# Notebook: antibody Fv mutants against a UspA domain-containing protein

The target was a UspA domain-containing protein from Bacillota.

Target sequence: MKKKKAAVLVCVTGQRDCDRLIRVGKKLAEEQALPMQVLCVQPQSAGYGACSEELEYLYQTAREAGAEMTIIFQDDSALVAAGFIRQIGAVHVVTGMAGFASTGFIEVLHSIVPRIPISMVSKEEVVYNMYPVDYKSQNSQAISAVCT

Starting antibody Fv, VH and VL, each numbered sequentially along its chain: VH: EVQLQESGPSLVKPSQTLSLTCSVTGDSFEFDIWSWIRKFPGNKLEYMGYIFFDDDTYYHPSLKSRISITRDTSKNQHYLQLSSVTTEDTATYYCANYISRYWGEGTLVTVSA VL: DIVLTQSPATLSVTPGDSVSLSCRASQSVSSLLHWYQQKSHESPRLLIKYANKRLSGIPSRFSGSGSGTDFTLSINSVETEDFGMYFCQQFKGQTITFGGGTKLEIK

Every structure and every binding outcome below was computed from models; none has been tested at the bench.

1. The first mutant carried two VH replacements, E to D at position 30 (CDR-H1) and F to V at position 52 (CDR-H2). In the starting design, the first parent, E30 hydrogen-bonded to target Q87, and F52 packed against target R86 and I112. Against the parent, this mutant was predicted to lose on affinity, so the parent stayed. The model did not settle on a trustworthy placement for the mutant, so its new contacts could not be read. A plausible reason is size: D is shorter than E, and V covers less surface than F. The two effects could not be separated.

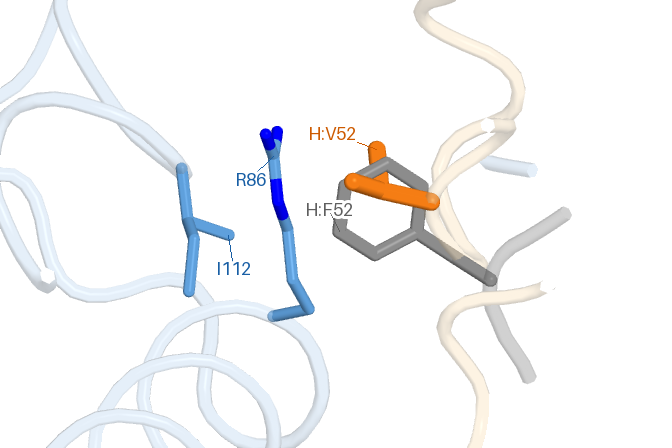
VH F52V in close-up, with the old side chain in gray, the new one in orange, and target R86 and I112 in blue. The close-ups each come from a single predicted structure, whose polar contacts are dashed; the text goes by what most predictions agree on, which may be fewer bonds.

2. Next came I to R at VH position 99 (CDR-H3) and S to R at VL position 31 (CDR-L1). I99 had only grazed target D76, and S31 had no lasting contact with the target. The model predicted that recognition of the target would improve, and by a large margin; this mutant became the new parent. R99 now formed a salt bridge with target D76, while R31 made only a marginal contact with target S102. VL F91 lost its packing against target V108. The new pairing of opposite charges at D76 was the likeliest source of the gain, but the replacements came together, so a share for R31 could not be excluded.

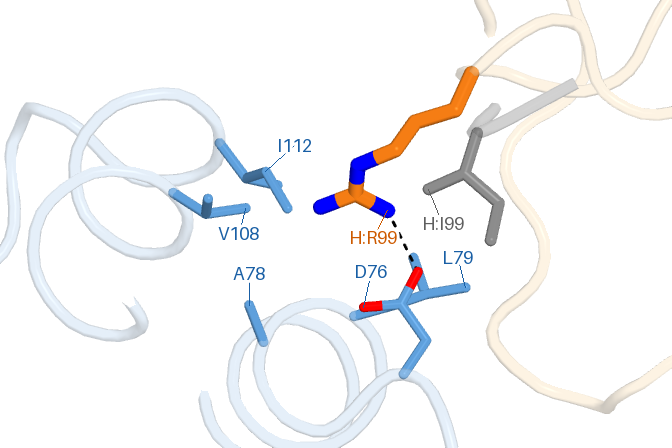
VH I99R in close-up, with target D76, A78, L79, V108 and I112.

3. Two CDR-H1 replacements in VH followed: F to M at position 31 and I to L at position 33. F31 sat among target V80, G83, F84 and Q87, and I33 packed against target L79. One would have expected this mutant to bind the target much more weakly than the parent, which was kept. No reliable pose came back, so the fate of those contacts was unknown. M is greasy but lacks the flat aromatic ring of F, which may have suited this patch poorly. L is as large as I but differently branched, and its share of the loss was unclear.

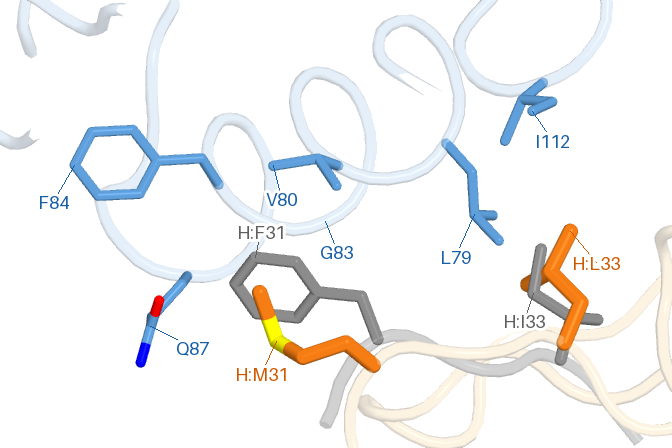
VH F31M and I33L in close-up, with target L79, V80, G83, F84, Q87 and I112.

4. This mutant took R to K at VH position 99 and K to I at VL position 92 (CDR-L3). R99 held the salt bridge with target D76; VL K92 only brushed target S111. The bottom line was poorer predicted binding, and the parent was retained. K99 kept the salt bridge and also packed against D76, while I92 still only brushed S111. Other contacts were even gained: VH I33 reached target I112, VL R31 hydrogen-bonded to the backbone of target A101, and VL F91 packed on target V108. The contacts therefore did not explain the result.

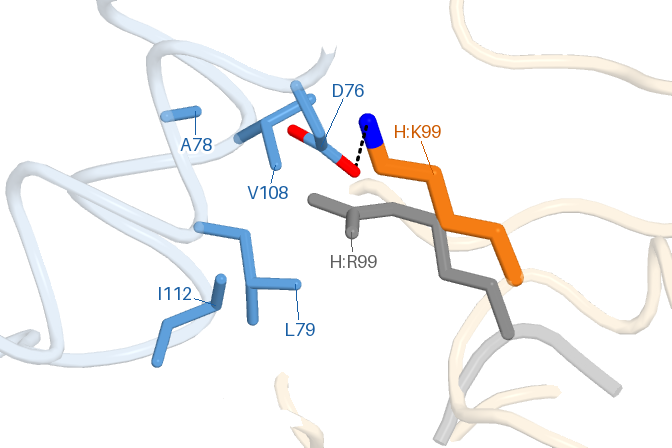
VH R99K in close-up, with target D76, A78, L79, V108 and I112.

5. Here VH received D to Y at position 56 (CDR-H2) and Y to R at position 98 (CDR-H3). D56 formed a salt bridge with target R86, and Y98 packed against target I112. With both replacements in the sequence, affinity was predicted to be far lower, and the parent stood. The pose was too uncertain to show what Y56 and R98 touched. Y carries no negative charge to pair with R86, and R puts a positive charge where an aromatic ring had met a greasy side chain. Either change could have been costly; the mutant did not separate them.

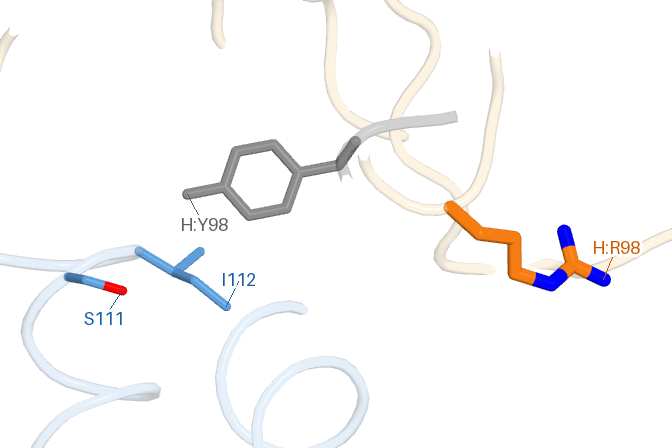
VH Y98R laid onto the earlier design's pose, with target S111 and I112.

6. Position 98 in VH was changed again, Y to N, together with F to L at VL position 91 (CDR-L3). In the parent, Y98 packed against target I112, and F91 only skimmed target S111. The model said that this pair would weaken the interface with the target, and the parent was not replaced. N98 made slight contact with target D76 and L79, and L91 stayed at the edge of S111. VH F29 gained packing on target L79, but VH R99 gave up its salt bridge with D76 for a hydrogen bond to S111. The small, polar N probably could not replace the ring of Y against I112.

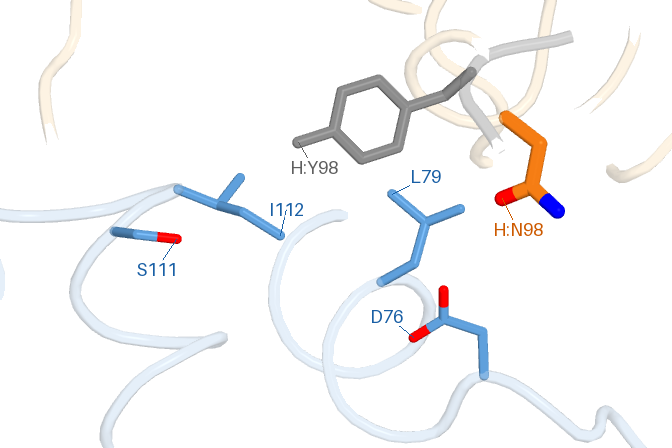
VH Y98N in close-up, with target D76, L79, S111 and I112.

7. The replacements were I to L at VH position 33 and F to P at VL position 91. I33 packed against target L79, whereas F91 had only a glancing contact with target S111. Against the parent, the mutant was predicted to lose heavily on affinity, and it was not carried forward. Neither new residue could be placed with confidence. P is rigid and may have disturbed the CDR-L3 loop, but I33L could have contributed as well.

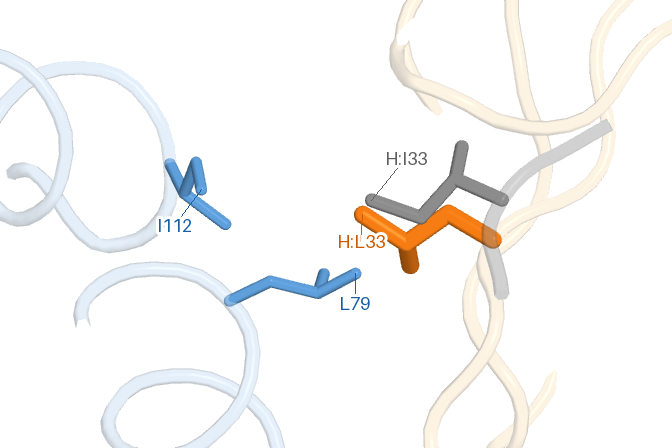
VH I33L in close-up, with target L79 and I112.

8. Two neighbors in CDR-H1 of VH were changed, F to I at position 29 and E to L at position 30. F29 packed against target Q74 and V80, and E30 hydrogen-bonded to target Q87. Recognition of the target was predicted to deteriorate sharply, so the parent was kept. The modeled pose was not dependable enough to list new contacts. L has no polar group with which to hydrogen-bond to Q87, a likely cost, while I29 gave up an aromatic ring. How the loss was divided remained open.

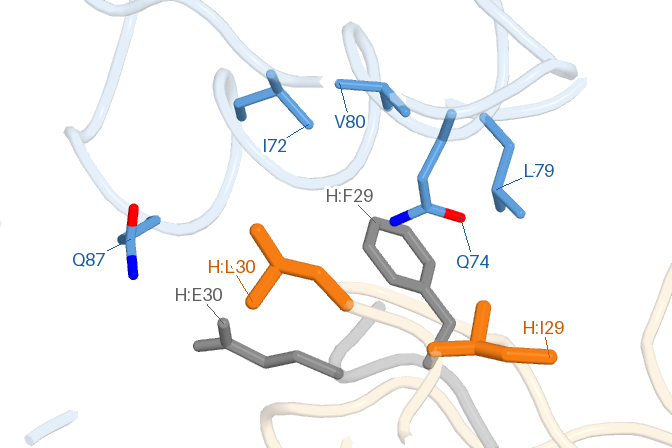
VH F29I and E30L in close-up, with target I72, Q74, L79, V80 and Q87.

9. F to I at VH position 29 was tried again, now with R to S at VL position 31, which restored the starting residue there. F29 packed on target Q74 and V80; R31 made only a slight contact with target S102. One would have expected this mutant to bind the target much more weakly than the parent, which remained in place. Once more the model gave no dependable pose. The smaller, non-aromatic I was a reasonable suspect, since R31 had touched so little, but the pairing left some doubt.

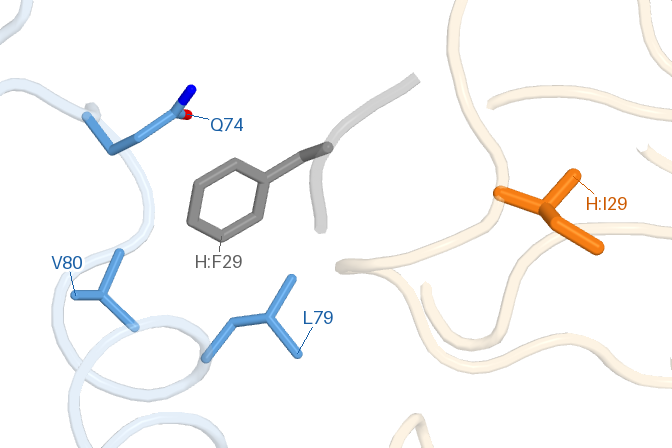
VH F29I laid onto the earlier design's pose, with target Q74, L79 and V80.

10. F to M at VH position 31 also returned, this time beside K to N at VL position 92. F31 packed against target V80, G83, F84 and Q87, and K92 lay at the margin of target S111. Bottom line: much poorer predicted binding, with the parent unchanged. The new side chains could not be located reliably. The loss of an aromatic ring at position 31 again offered a simple explanation, though N92 was not ruled out.

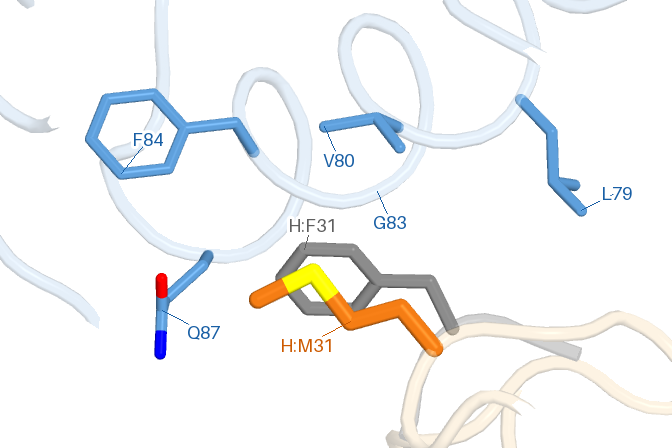
VH F31M in close-up, with target L79, V80, G83, F84 and Q87.

11. This mutant combined F to H at VH position 53 (CDR-H2) with S to G at VL position 30 (CDR-L1). F53 packed on target G83, R86 and Q87, and S30 hydrogen-bonded to target E107. With both in the sequence, affinity was predicted to be higher, and the mutant became the new parent. Yet H53 kept only its packing on G83, and G30, which has no side chain to hydrogen-bond, merely grazed E107. Fewer listed contacts came with a better prediction, so the contacts did not account for the gain, nor could it be assigned to one replacement.

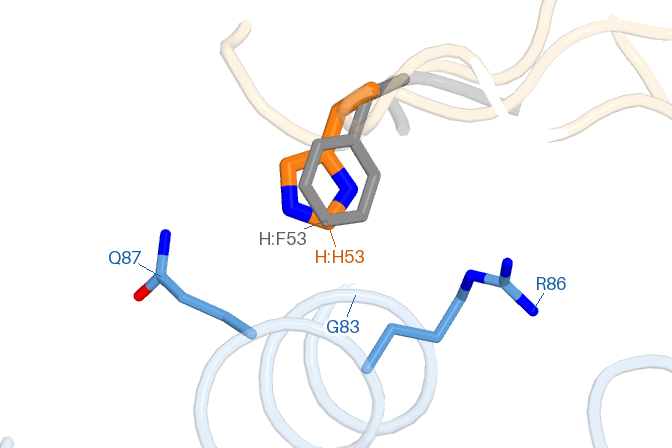
VH F53H in close-up, with target G83, R86 and Q87.

12. Three VL replacements were made together: L to M at position 55 (CDR-L2), and G to N at position 93 and T to R at position 95, both in CDR-L3. None of the old residues had a lasting contact with the target. The model said that this set would leave the interface about as strong as before, and the parent was kept. N93 picked up a marginal contact with target S111; M55 and R95 still had none. Such peripheral changes gave little reason to expect a shift.

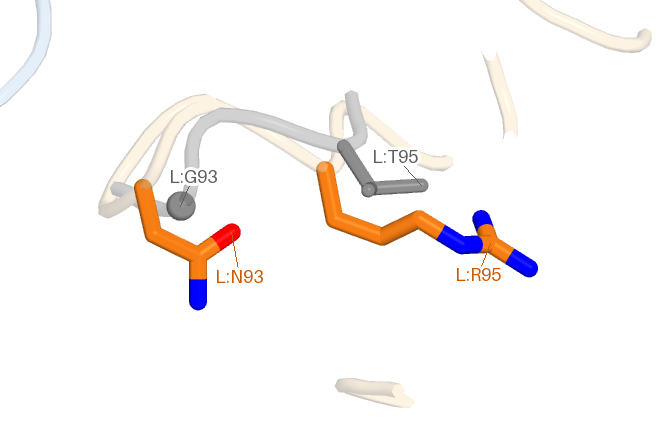
VL G93N and T95R in close-up, where no target residue is close enough to be drawn.

13. Attention returned to CDR-H3 of VH, with Y to K at position 98 and R to Q at position 99. Y98 packed on target I112, and R99 held the salt bridge with target D76. Against the parent, this mutant was predicted to lose on affinity by a wide margin, and it was dropped. K98 found no lasting contact, and Q99 only skimmed target D76, L79 and I112. Q is neutral and cannot form a salt bridge with D76; the lost packing of Y98 may have added to the damage.

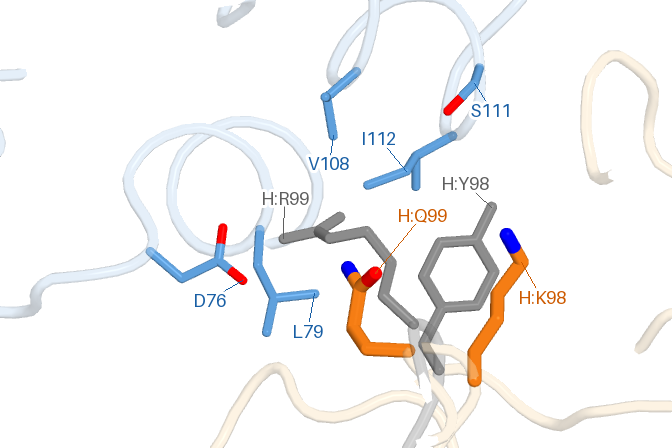
VH Y98K and R99Q in close-up, with target D76, L79, V108, S111 and I112.

14. G to N at position 93 and T to R at position 95 in VL were repeated, now with Y to V at VH position 58 (CDR-H2) and with L55 left alone. None of the three old residues had a steady target contact. Recognition of the target was predicted to improve, and this mutant became the new parent. V58 and R95 still touched nothing lasting, and N93 only brushed target S111, but the side chain of VL Q94 gained a hydrogen bond to the backbone of target I112. Since the same VL pair had earlier made no difference alongside L55M, Y58V may have helped indirectly, though the absence of M55 was another possibility.

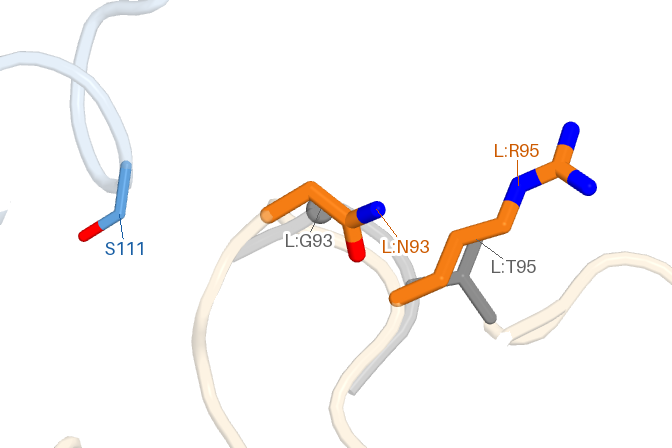
VL G93N and T95R in close-up, with target S111.

15. The next pair was E to I at VH position 30 and L to V at VL position 32 (CDR-L1). E30 hydrogen-bonded to target Q87, and L32 packed on target E107. One would have expected this mutant to bind the target more weakly than the parent, which was retained. I30 had no steady contact, while V32 still packed on E107, and the backbone of VL F91 gained a hydrogen bond to target S111. The loss of a polar partner for Q87 was the likelier cause.

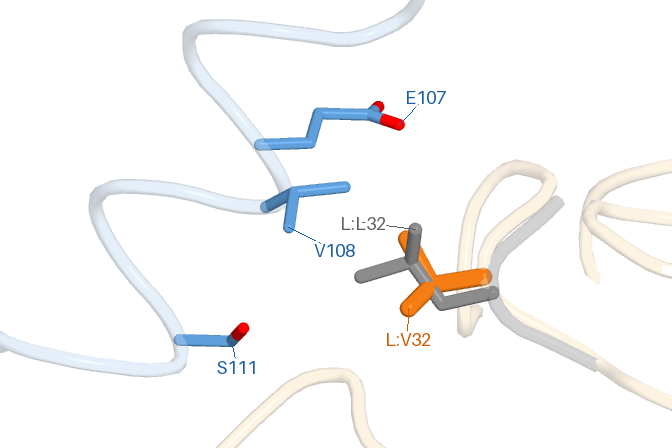
VL L32V in close-up, with target E107, V108 and S111.

16. VH then took E to R at position 30 and D to M at position 54 (CDR-H2). E30 hydrogen-bonded to target Q87, and D54 formed a salt bridge with target R86. Bottom line: far poorer predicted binding, and the parent held. R30 kept a hydrogen bond to Q87, but M54 only grazed R86 and Q87. M has no charge to pair with R86, which probably mattered most, although the reversed charge at position 30 could have contributed.

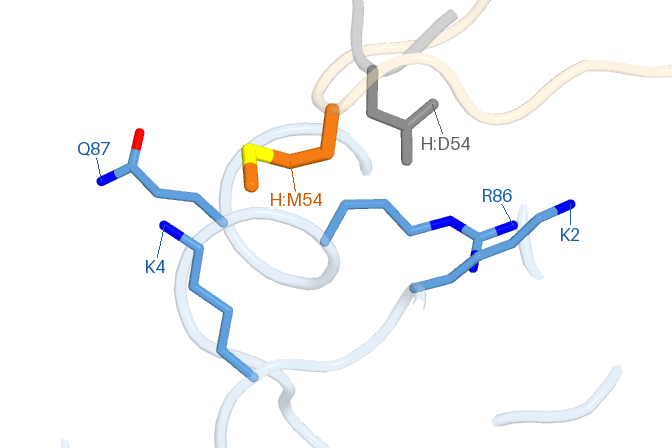
VH D54M in close-up, with target K2, K4, R86 and Q87.

The overall best was the mutant of paragraph 14, predicted to bind far better than the starting design. It combined F53H, Y58V and I99R in VH with S30G, S31R, G93N and T95R in VL.

Final sequence: VH: EVQLQESGPSLVKPSQTLSLTCSVTGDSFEFDIWSWIRKFPGNKLEYMGYIFHDDDTVYHPSLKSRISITRDTSKNQHYLQLSSVTTEDTATYYCANYRSRYWGEGTLVTVSA VL: DIVLTQSPATLSVTPGDSVSLSCRASQSVGRLLHWYQQKSHESPRLLIKYANKRLSGIPSRFSGSGSGTDFTLSINSVETEDFGMYFCQQFKNQRITFGGGTKLEIK

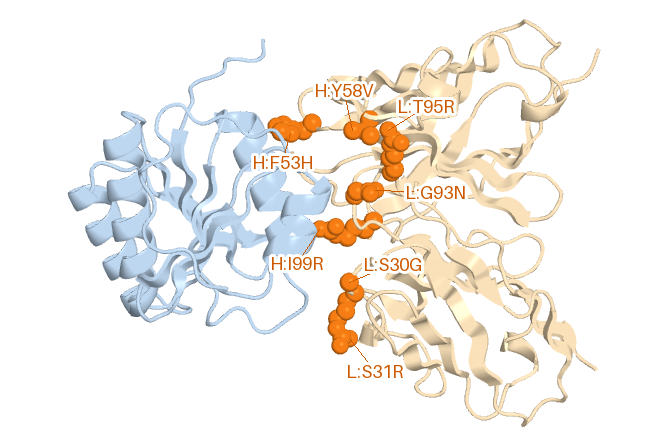
The whole final complex, with the target in pale blue, the binder in pale orange, and the side chains that differ from the start as orange spheres.

**What this target wants from a binder**

The predictions favor a VH-led interface. In CDR-H1, they favor aromatic F at positions 29 and 31, against the target's Q74 and V80 and its V80, G83, F84 and Q87 respectively; I29 and M31 each fared badly twice, always with a companion change. I33 packs on target L79, and L there also accompanied two large losses. At position 30, E suits target Q87: D, L, I and R all appeared in weaker mutants, even though R kept a hydrogen bond.

In CDR-H2, acids at 54 and 56 suit the positive charge of target R86, and F52 covers R86 and I112. Position 53 seems to accept H. In CDR-H3, Y98 suits greasy I112, where R, N and K all came with losses, and R99 pairs with target D76. K99 kept that charge pairing but still came with a loss, so charge alone may not be enough.

The VL chain adds L32 on target E107, Y50 on V108, and Q94 on I112 and P114. Its outer positions, 93 and 95, look tolerant. The predictions advise against removing acids that face R86, putting polar or charged side chains in place of Y98, or trading the CDR-H1 aromatics for aliphatic ones. Most of these lessons rest on paired changes and keep that doubt.